Q: The target is a nucleotidyltransferase domain-containing protein from Rhodospirillaceae.

Target sequence: MPTVLQETESDRHARYLATLRDVVREALAGTGAQAWLFGSRATGTAWPGSDVDIAVDAPPDMNPLVIADLREALEDTAVPWVCDVVDLRRTSDDFRGRVYEEGVPWTE

Starting antibody Fv: VH: EVQLVESGGGLVQPGGSLRLSCAASGFTFSDSVMHWVRQAPGKGLEWVAYIRPSSGRTYYADSVKGRFTISADTSKNTAYLQMNSLRAEDTAVYYCARRGDYDSWLGDYIAYWGQGTLVTVSS VL: DIQMTQSPSSLSASVGDRVTITCRASQSVFDLLAWYQQKPGKAPKLLIYSASSLLSGVPSRFSGSRSGTDFTLTISSLQPEDFATYYCQQEKDHRRRTFGQGTKVEIK

Modelled complex:
């Protein structure tokens, strides 16, 4: 009998990230905003319980309720990880530069 | 102008219940985020609860989870804190608060505060 | 929960002194930190958001900065109206806000 294939931990984590990415893409569709995965999950240094850090680079006039809706949509997934959504409009130039250099684009 | 007016504080025995109200005006209530923050006499600030009225999403501090319920009535522009199974350590001034008007949701900071209402839990 | 540790718990200072208050986060909160001032019998008042941005109407003698997980509130020349208690609050975890325990600034 062939062995039933089981999802590895690595495959499950990739599926989790893909699920979150899809939520981000849907929430930001049509807004002109762009997003990146950043932090330890983007650099490969995450622990099993690490947060998922998501950066949003939004047009100045984007309705702030878009960010609130995105946070709730991420929380409502079956992914067990905590998501933090950071609006890059309110961060330092140095921080934003590190996101662009180290982050994984999620909206392109 | 933003105004937040708390009411419903008072003296209650341990194990009792009390409902606080926060009447809000000067902004679109359904678009906002509301908080309760408390301060025990001579102590620091402790965040208690969050509600987003448009979605009904709520969050609670671990110290009150299961005993306190935050709610909102958008037709009355009013937030509530239902406090059950009260303990002496719940004695505090309770502030109703709202996030700021600033152009960013980044950090979800708390910027507008009521004057507070005192809850005393004592035999 | 993200713990915020303020130091000192209290300090005594004279009008005209330079005052420095620190706040350390138990994990990275990026720039997502606020500073509040509270006078006796009054509600807290927001001074600084995003670690270093002054709220409109806050005197320029107040400044904020970040180095890693260490945050500093500085009053460059203390005025009589600045005797108060100051709190930091992290803004990264929108689901569980936490305040520092406060720093009381007293007249010497």
């Amino acid at each position: 009998m062939p062995t039933v294939l089981q999802e590895t931990e690595s495959d499950r984590h990739a599926r989790y990230l893909a699920t979150l990415r899809d939520v981000v893409r849907e929430a930001l569709a049509g807004t002109g905003a762009q997003a990146w995965l950043f932090g330890s999950r983007a650099t490969g240094t995450a622990w099993p319980g690490s947060d998922v850090d998501i950066a949003v680079d939004a047009p100045p006039d984007m309705n702030p309720l878009v960010i609130a809706d995105l946070r709730e949509a991420l929380e409502d997934t079956a992914v067990p990880w905590v998501c933090d959504v950071v609006d890059l409009r309110r961060t330092s130039d140095d921080f934003r530069g590190r996101v662009y250099e180290e982050g994984v684009p999620w909206t392109e | 102008e933003v105004q937040l007016v708390e009411s419903g504080g008072g003296l209650v025995q341990p194990g009792g219940s009390l409902r606080l109200s926060c009447a809000a005006s000067g902004f679109t209530f359904s678009d906002s985020v509301m908080h309760w923050v408390r301060q025990a006499p001579g102590k620091g600030l402790e965040w208690v609860a969050y509600i987003r009225p448009s979605s009904g999403r709520t969050y609670y501090a671990d110290s009150v989870k299961g005993r306190f319920t935050i709610s909102a009535d958008t037709s009355k522009n009013t937030a509530y804190l239902q406090m059950n199974s009260l303990r002496a350590e719940d004695t505090a001034v309770y502030y109703c608060a709202r996030r700021g008007d600033y152009d960013s949701w980044l950090g979800d900071y708390i910027a507008y505060w009521g004057q507070g209402t005192l809850v005393t839990v004592s035999s | 929960d993200i713990q915020m540790t303020q130091s000192p718990s209290s300090l005594s200072a004279s009008v005209g002194d330079r005052v420095t208050i620190t706040c350390r986060a138990s994990q990275s909160v990026f720039d997502l930190l606020a500073w509040y001032q509270q006078k006796p019998g009054k509600a807290p008042k927001l001074l600084i958001y995003s670690a270093s941005s002054l709220l409109s109407g806050v005197p320029s003698r107040f400044s904020g900065s970040r180095s890693g997980t260490d945050f500093t509130l500085t009053i460059s020349s203390l005025q009589p109206e600045d005797f108060a208690t100051y709190y930091c609050q992290q803004e990264k975890d929108h689901r569980r806000r936490t305040f520092g325990q406060g720093t009381k600034v007293e007249i010497k």

A: Every structure and binding outcome here comes from prediction, not measurement.

Q: Numbering each chain sequentially, what does VH R52L + VH W105F + VL K92I do?

A: VH R52 lies against target A68 and forms salt bridges with D69 and E72. VL K92 pairs with target D51, D53 and D84, while VH W105 has no steady contact. The variant is predicted to bind far worse, with no reliable pose, and is dropped. Losing the charge pairs is a likely cause, though no single mutation can be blamed.

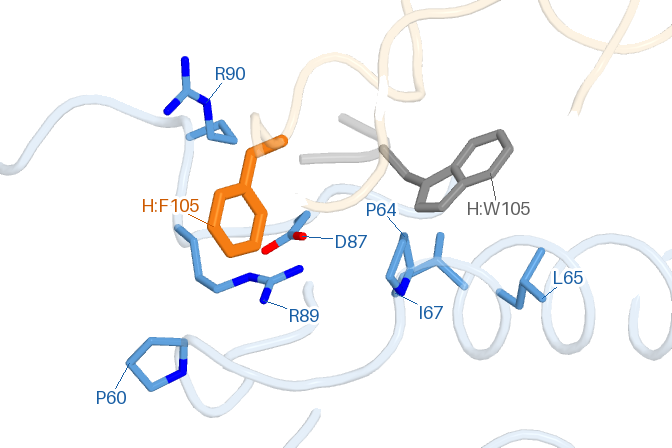
VH W105F is overlaid on the earlier pose near target P64, R89 and R90, with the old side chain gray, the new one orange and target residues blue. Each close-up shows one of several predicted models, with close polar atoms joined by dashes; the text goes by what most predictions agree on, which may be fewer bonds.

Q: What about VL H94Y?

A: This CDR-L3 histidine rests against target R71. Tyrosine is expected to enhance affinity, giving the best design so far. It keeps that contact, and both it and VL R95 gain hydrogen bonds to the target's C83 backbone. The longer ring and its hydroxyl probably supply the reach.

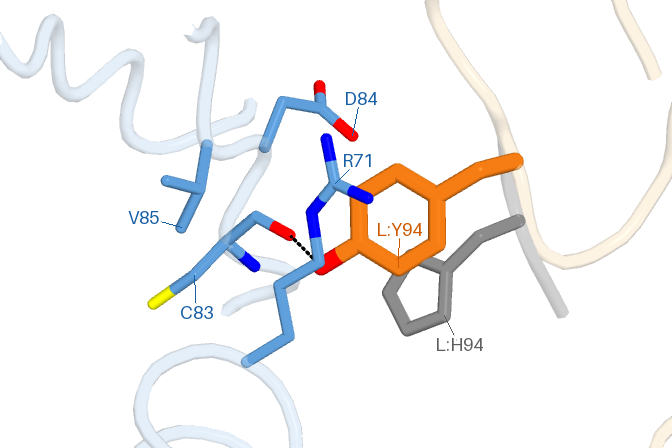
VL H94Y is shown with target R71, C83 and D84.

Q: Building on that, what happens with VL K92G?

A: This removes the CDR-L3 lysine that pairs with target D51, D53 and D84. Computed binding goes down sharply, so lysine stays. The model cannot place the variant reliably, which suggests that a positive charge among these aspartates helps anchor the antibody, although glycine may also loosen the loop.

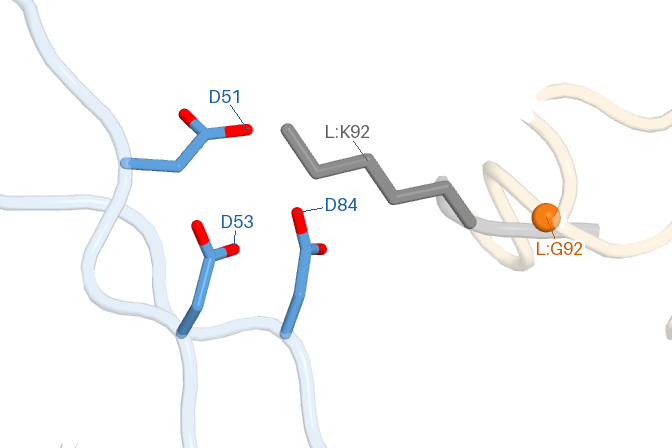
VL K92G is shown with target D51, D53 and D84.

Q: And VH D108E?

A: In the best design so far, this CDR-H3 aspartate forms salt bridges with target R71 and R90. Glutamate is predicted to be tolerated, without gain, and is not adopted. It keeps the R71 bridge, loses the one to R90 and approaches the target's like-charged D87, so the extra length seems to buy nothing here.

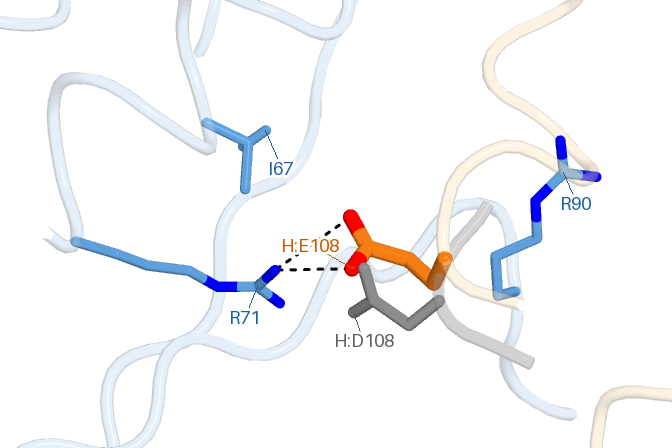
VH D108E appears beside target I67, R71 and R90.

Q: How does VL D31M fare?

A: The aspartate, in CDR-L1, hydrogen-bonds to target S92. Computed binding stays about level, and aspartate is retained. Methionine leans on target T91 instead, perhaps trading a polar contact for packing of similar value.

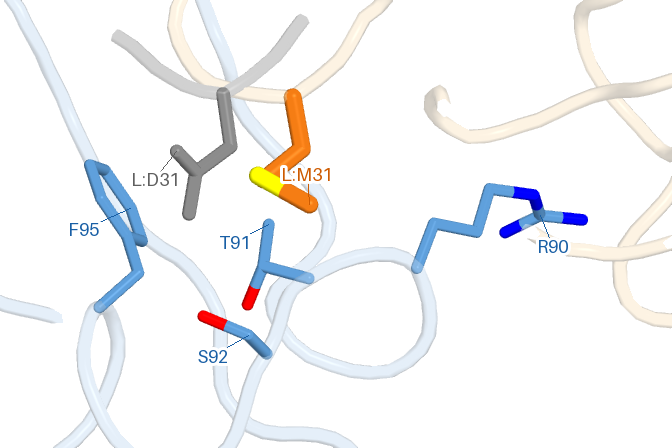
VL D31M is shown with target T91, S92 and F95.

Q: What about its neighbor, with VL F30N?

A: The phenylalanine packs against target F38, D53 and F95. Asparagine is expected to reduce affinity and is set aside. Of those contacts only F95 remains, and VL L32 also loses touch with target V86. A small polar side chain probably cannot cover this largely hydrophobic patch.

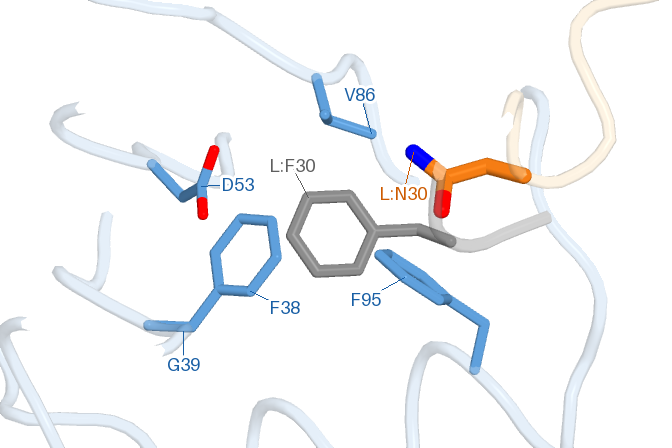
VL F30N appears among target F38, D53, V86 and F95.

Q: What comes of VH W105G + VL D31Y + VL Y94S?

A: VH W105 currently touches target R89, VL D31 bonds to target S92, and VL Y94 meets target R71 and the C83 backbone. By the model, the variant is much less likely to bind, and it is discarded. No dependable pose emerges. Removing the tryptophan and tyrosine rings may cost packing, but the effects cannot be separated.

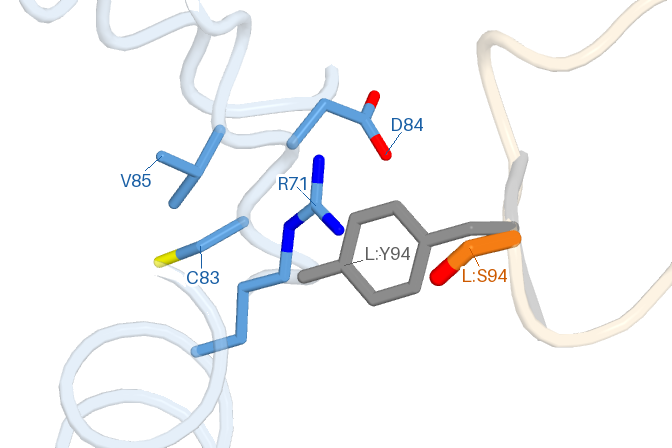
VL Y94S is overlaid on the earlier pose beside target R71 and C83.

Q: And VH R52K + VH R57K + VL F30M?

A: These CDR-H2 arginines face an acidic target helix, VH R52 pairing with its D69 and E72, and VH R57 with its E75 and D76. VL F30 covers the target's F38 and F95 patch. The combination is predicted to be severely damaging and is not kept. Its pose is uncertain, but preserving charge and hydrophobicity is apparently not enough. Arginine's broad hydrogen-bonding head, the aromatic ring, or both may matter.

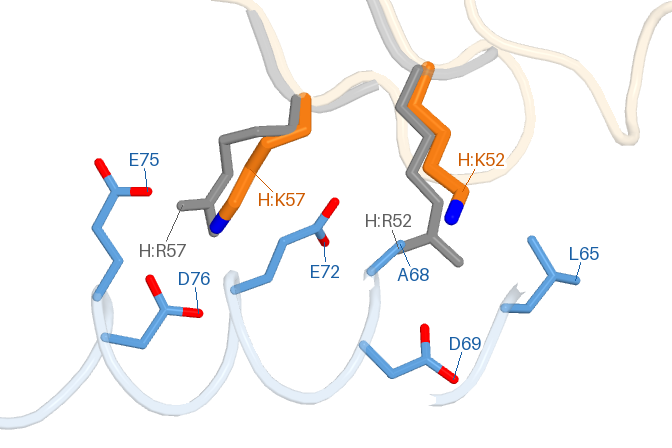
VH R52K and VH R57K are overlaid on the earlier pose near target D69, E72, E75 and D76.

Q: What does VL Y49G do?

A: This framework tyrosine makes no consistent contact with the target. Computed binding goes up, and the mutation joins VL H94Y in the best design so far. Glycine makes no steady contact either, so the contacts do not explain the gain. An indirect effect on nearby loops is possible.

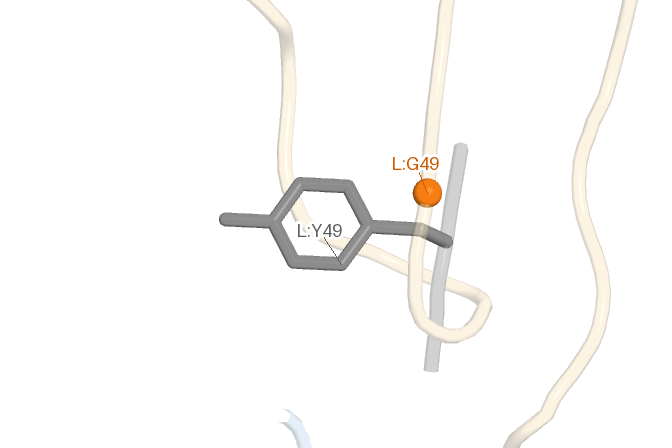
VL Y49G is shown with no target residue close enough to draw.

Q: How about VH D108Y + VL L32Y + VL S50A?

A: VH D108 pairs with target R71, VL L32 rests on target V86, and VL S50 in CDR-L2 hydrogen-bonds to the target's R90 backbone. Together the mutations are expected to reduce affinity greatly, and none is kept. Without a trustworthy pose, lost polar contacts and crowding by the tyrosines are only possible explanations.

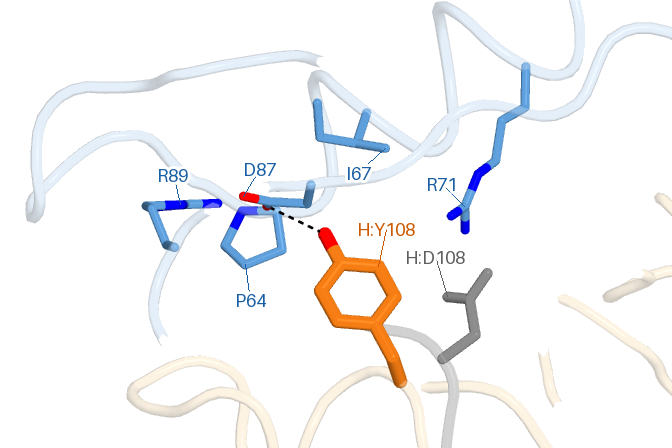
VH D108Y is shown near target I67, R71 and D87.

Q: What happens with VH R99Q + VH L106K + VH D108E?

A: All lie in CDR-H3. VH R99 grazes target P64, VH L106 grazes target R90, and VH D108 pairs with target R71. The variant is predicted to bind better and becomes the best design so far. Neither VH Q99 nor VH K106 holds a steady contact, while VH E108 bridges to target R71 and R90 and lies along R90. That may help, but VH D108E alone makes little difference in the earlier background, so the credit goes to the combination.

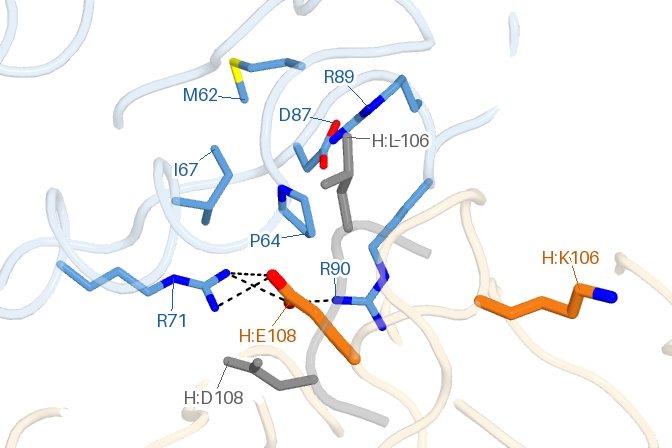
VH D108E and VH L106K appear with target P64, R71 and R90.

Q: And VH D31I + VH W105D + VL F30G?

A: VH D31 in CDR-H1 just brushes target L65, VH W105 now lies against target R90, and VL F30 contacts target F38, D53, V86 and F95. Computed binding goes down steeply, and the variant is dropped. VH I31 gains packing with L65, but VH D105 has no stable contact and VL G30 hardly reaches F95. The lost aromatic packing plausibly outweighs the gains, which include a salt bridge from VL K92 to target D53.

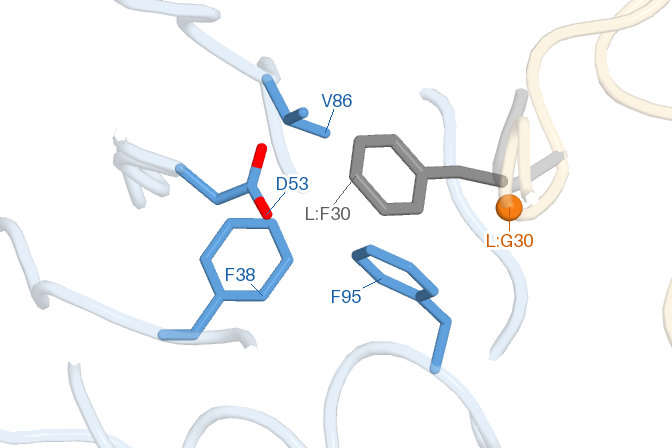
VL F30G is shown with target F38, D53, V86 and F95.

Q: What does VH R57Q do?

A: The arginine lies across target E72 and pairs with E75 and D76. Glutamine is predicted to bind worse, so arginine stays. The E72 contact survives, but the salt bridges vanish, and VL K92 loses its packing against target D84. A new hydrogen bond from VL Y94 to target E75 seems unable to make up for the missing charge.

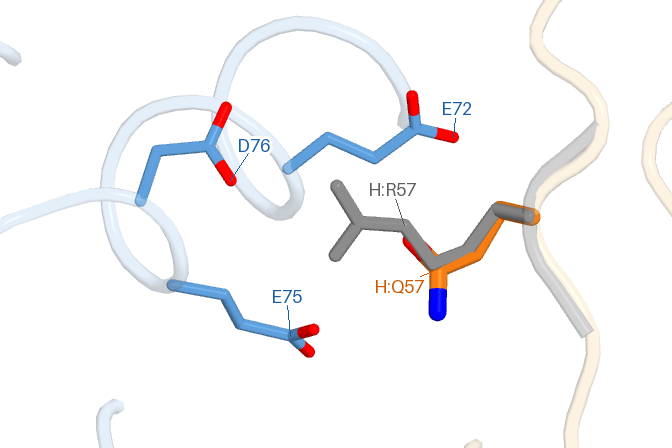
VH R57Q appears beside target E72, E75 and D76.

Q: How does VL K92E fare?

A: Here the lysine pairs with target D51 and D84. The variant is less likely to bind, by the model, and is not adopted. Glutamate sits near target D53 and D84, probably replacing attraction with repulsion. Like the glycine result, this points to a need for positive charge.

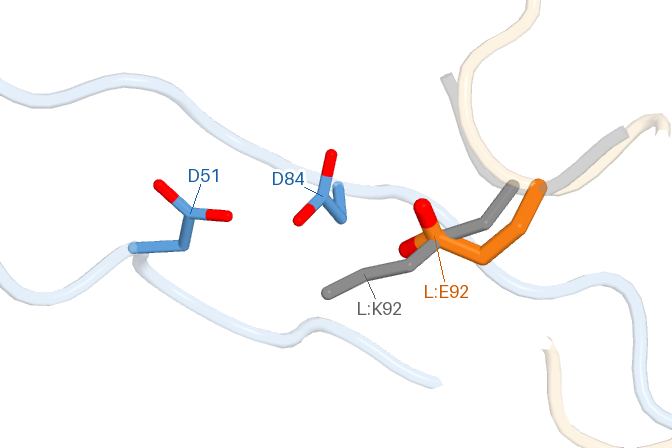
VL K92E is shown with target D51 and D84.

Q: What about VH S55Y + VH Y109E + VL Y94M?

A: VH S55 hydrogen-bonds to target E72, VH Y109 rests on target R90, and VL Y94 on target R71. The set is predicted to be highly damaging and is rejected. Each position keeps its target partner: VH Y55 packs against E72, VH E109 forms a salt bridge with R90, and VL M94 touches R71. The lost hydrogen bond or ring packing against arginine may matter, but the contacts do not readily explain so large a drop.

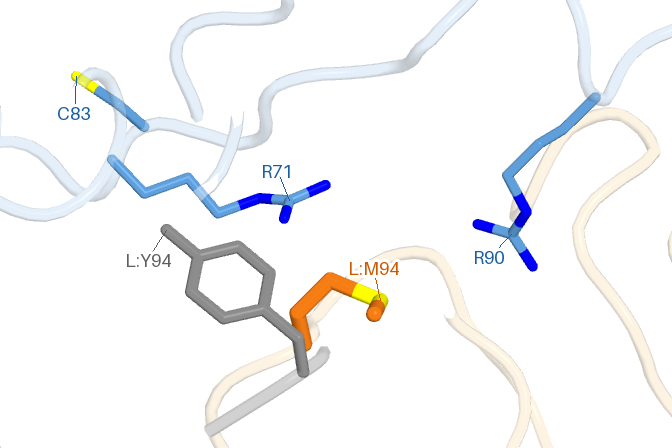
VL Y94M appears with target R71, C83 and R90.

Q: Which design is best overall?

A: It carries VH R99Q + VH L106K + VH D108E + VL Y49G + VL H94Y, and is predicted to bind far better than the start, with a confidently modelled interface.

Final sequences: VH: EVQLVESGGGLVQPGGSLRLSCAASGFTFSDSVMHWVRQAPGKGLEWVAYIRPSSGRTYYADSVKGRFTISADTSKNTAYLQMNSLRAEDTAVYYCARQGDYDSWKGEYIAYWGQGTLVTVSS VL: DIQMTQSPSSLSASVGDRVTITCRASQSVFDLLAWYQQKPGKAPKLLIGSASSLLSGVPSRFSGSRSGTDFTLTISSLQPEDFATYYCQQEKDYRRRTFGQGTKVEIK

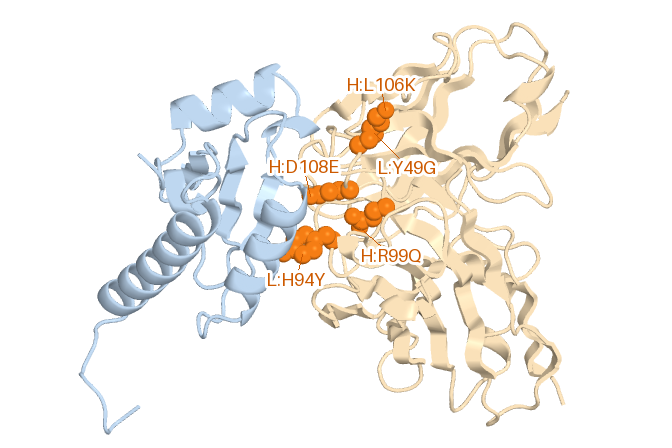
The final complex shows the target in pale blue, the antibody in pale orange and side chains that differ from the start as orange spheres.

Q: What does this target want from a binder?

A: The predictions favor positive side chains at its acidic sites: lysine at VL 92 for target D51 and D84, and arginines at VH 52 and 57 for the helix bearing D69, E72, E75 and D76. VH S55 and VH Y59 add hydrogen bonds to that helix. They also favor phenylalanine at VL 30 against target F38, V86 and F95, and tyrosine at VL 94 against target R71, although its C83 hydrogen bond does not persist in the final model.

Around target R90, the favored design places acids at VH 108 and VL 91, and aromatic rings at VH 105 and 109. Those preferences, like that for VH R52, are less certain, since no single mutation establishes them.

The predictions argue against removing or reversing the positive charges at the acidic sites, shrinking VL F30, or assuming that several conservative swaps at the interface are harmless together.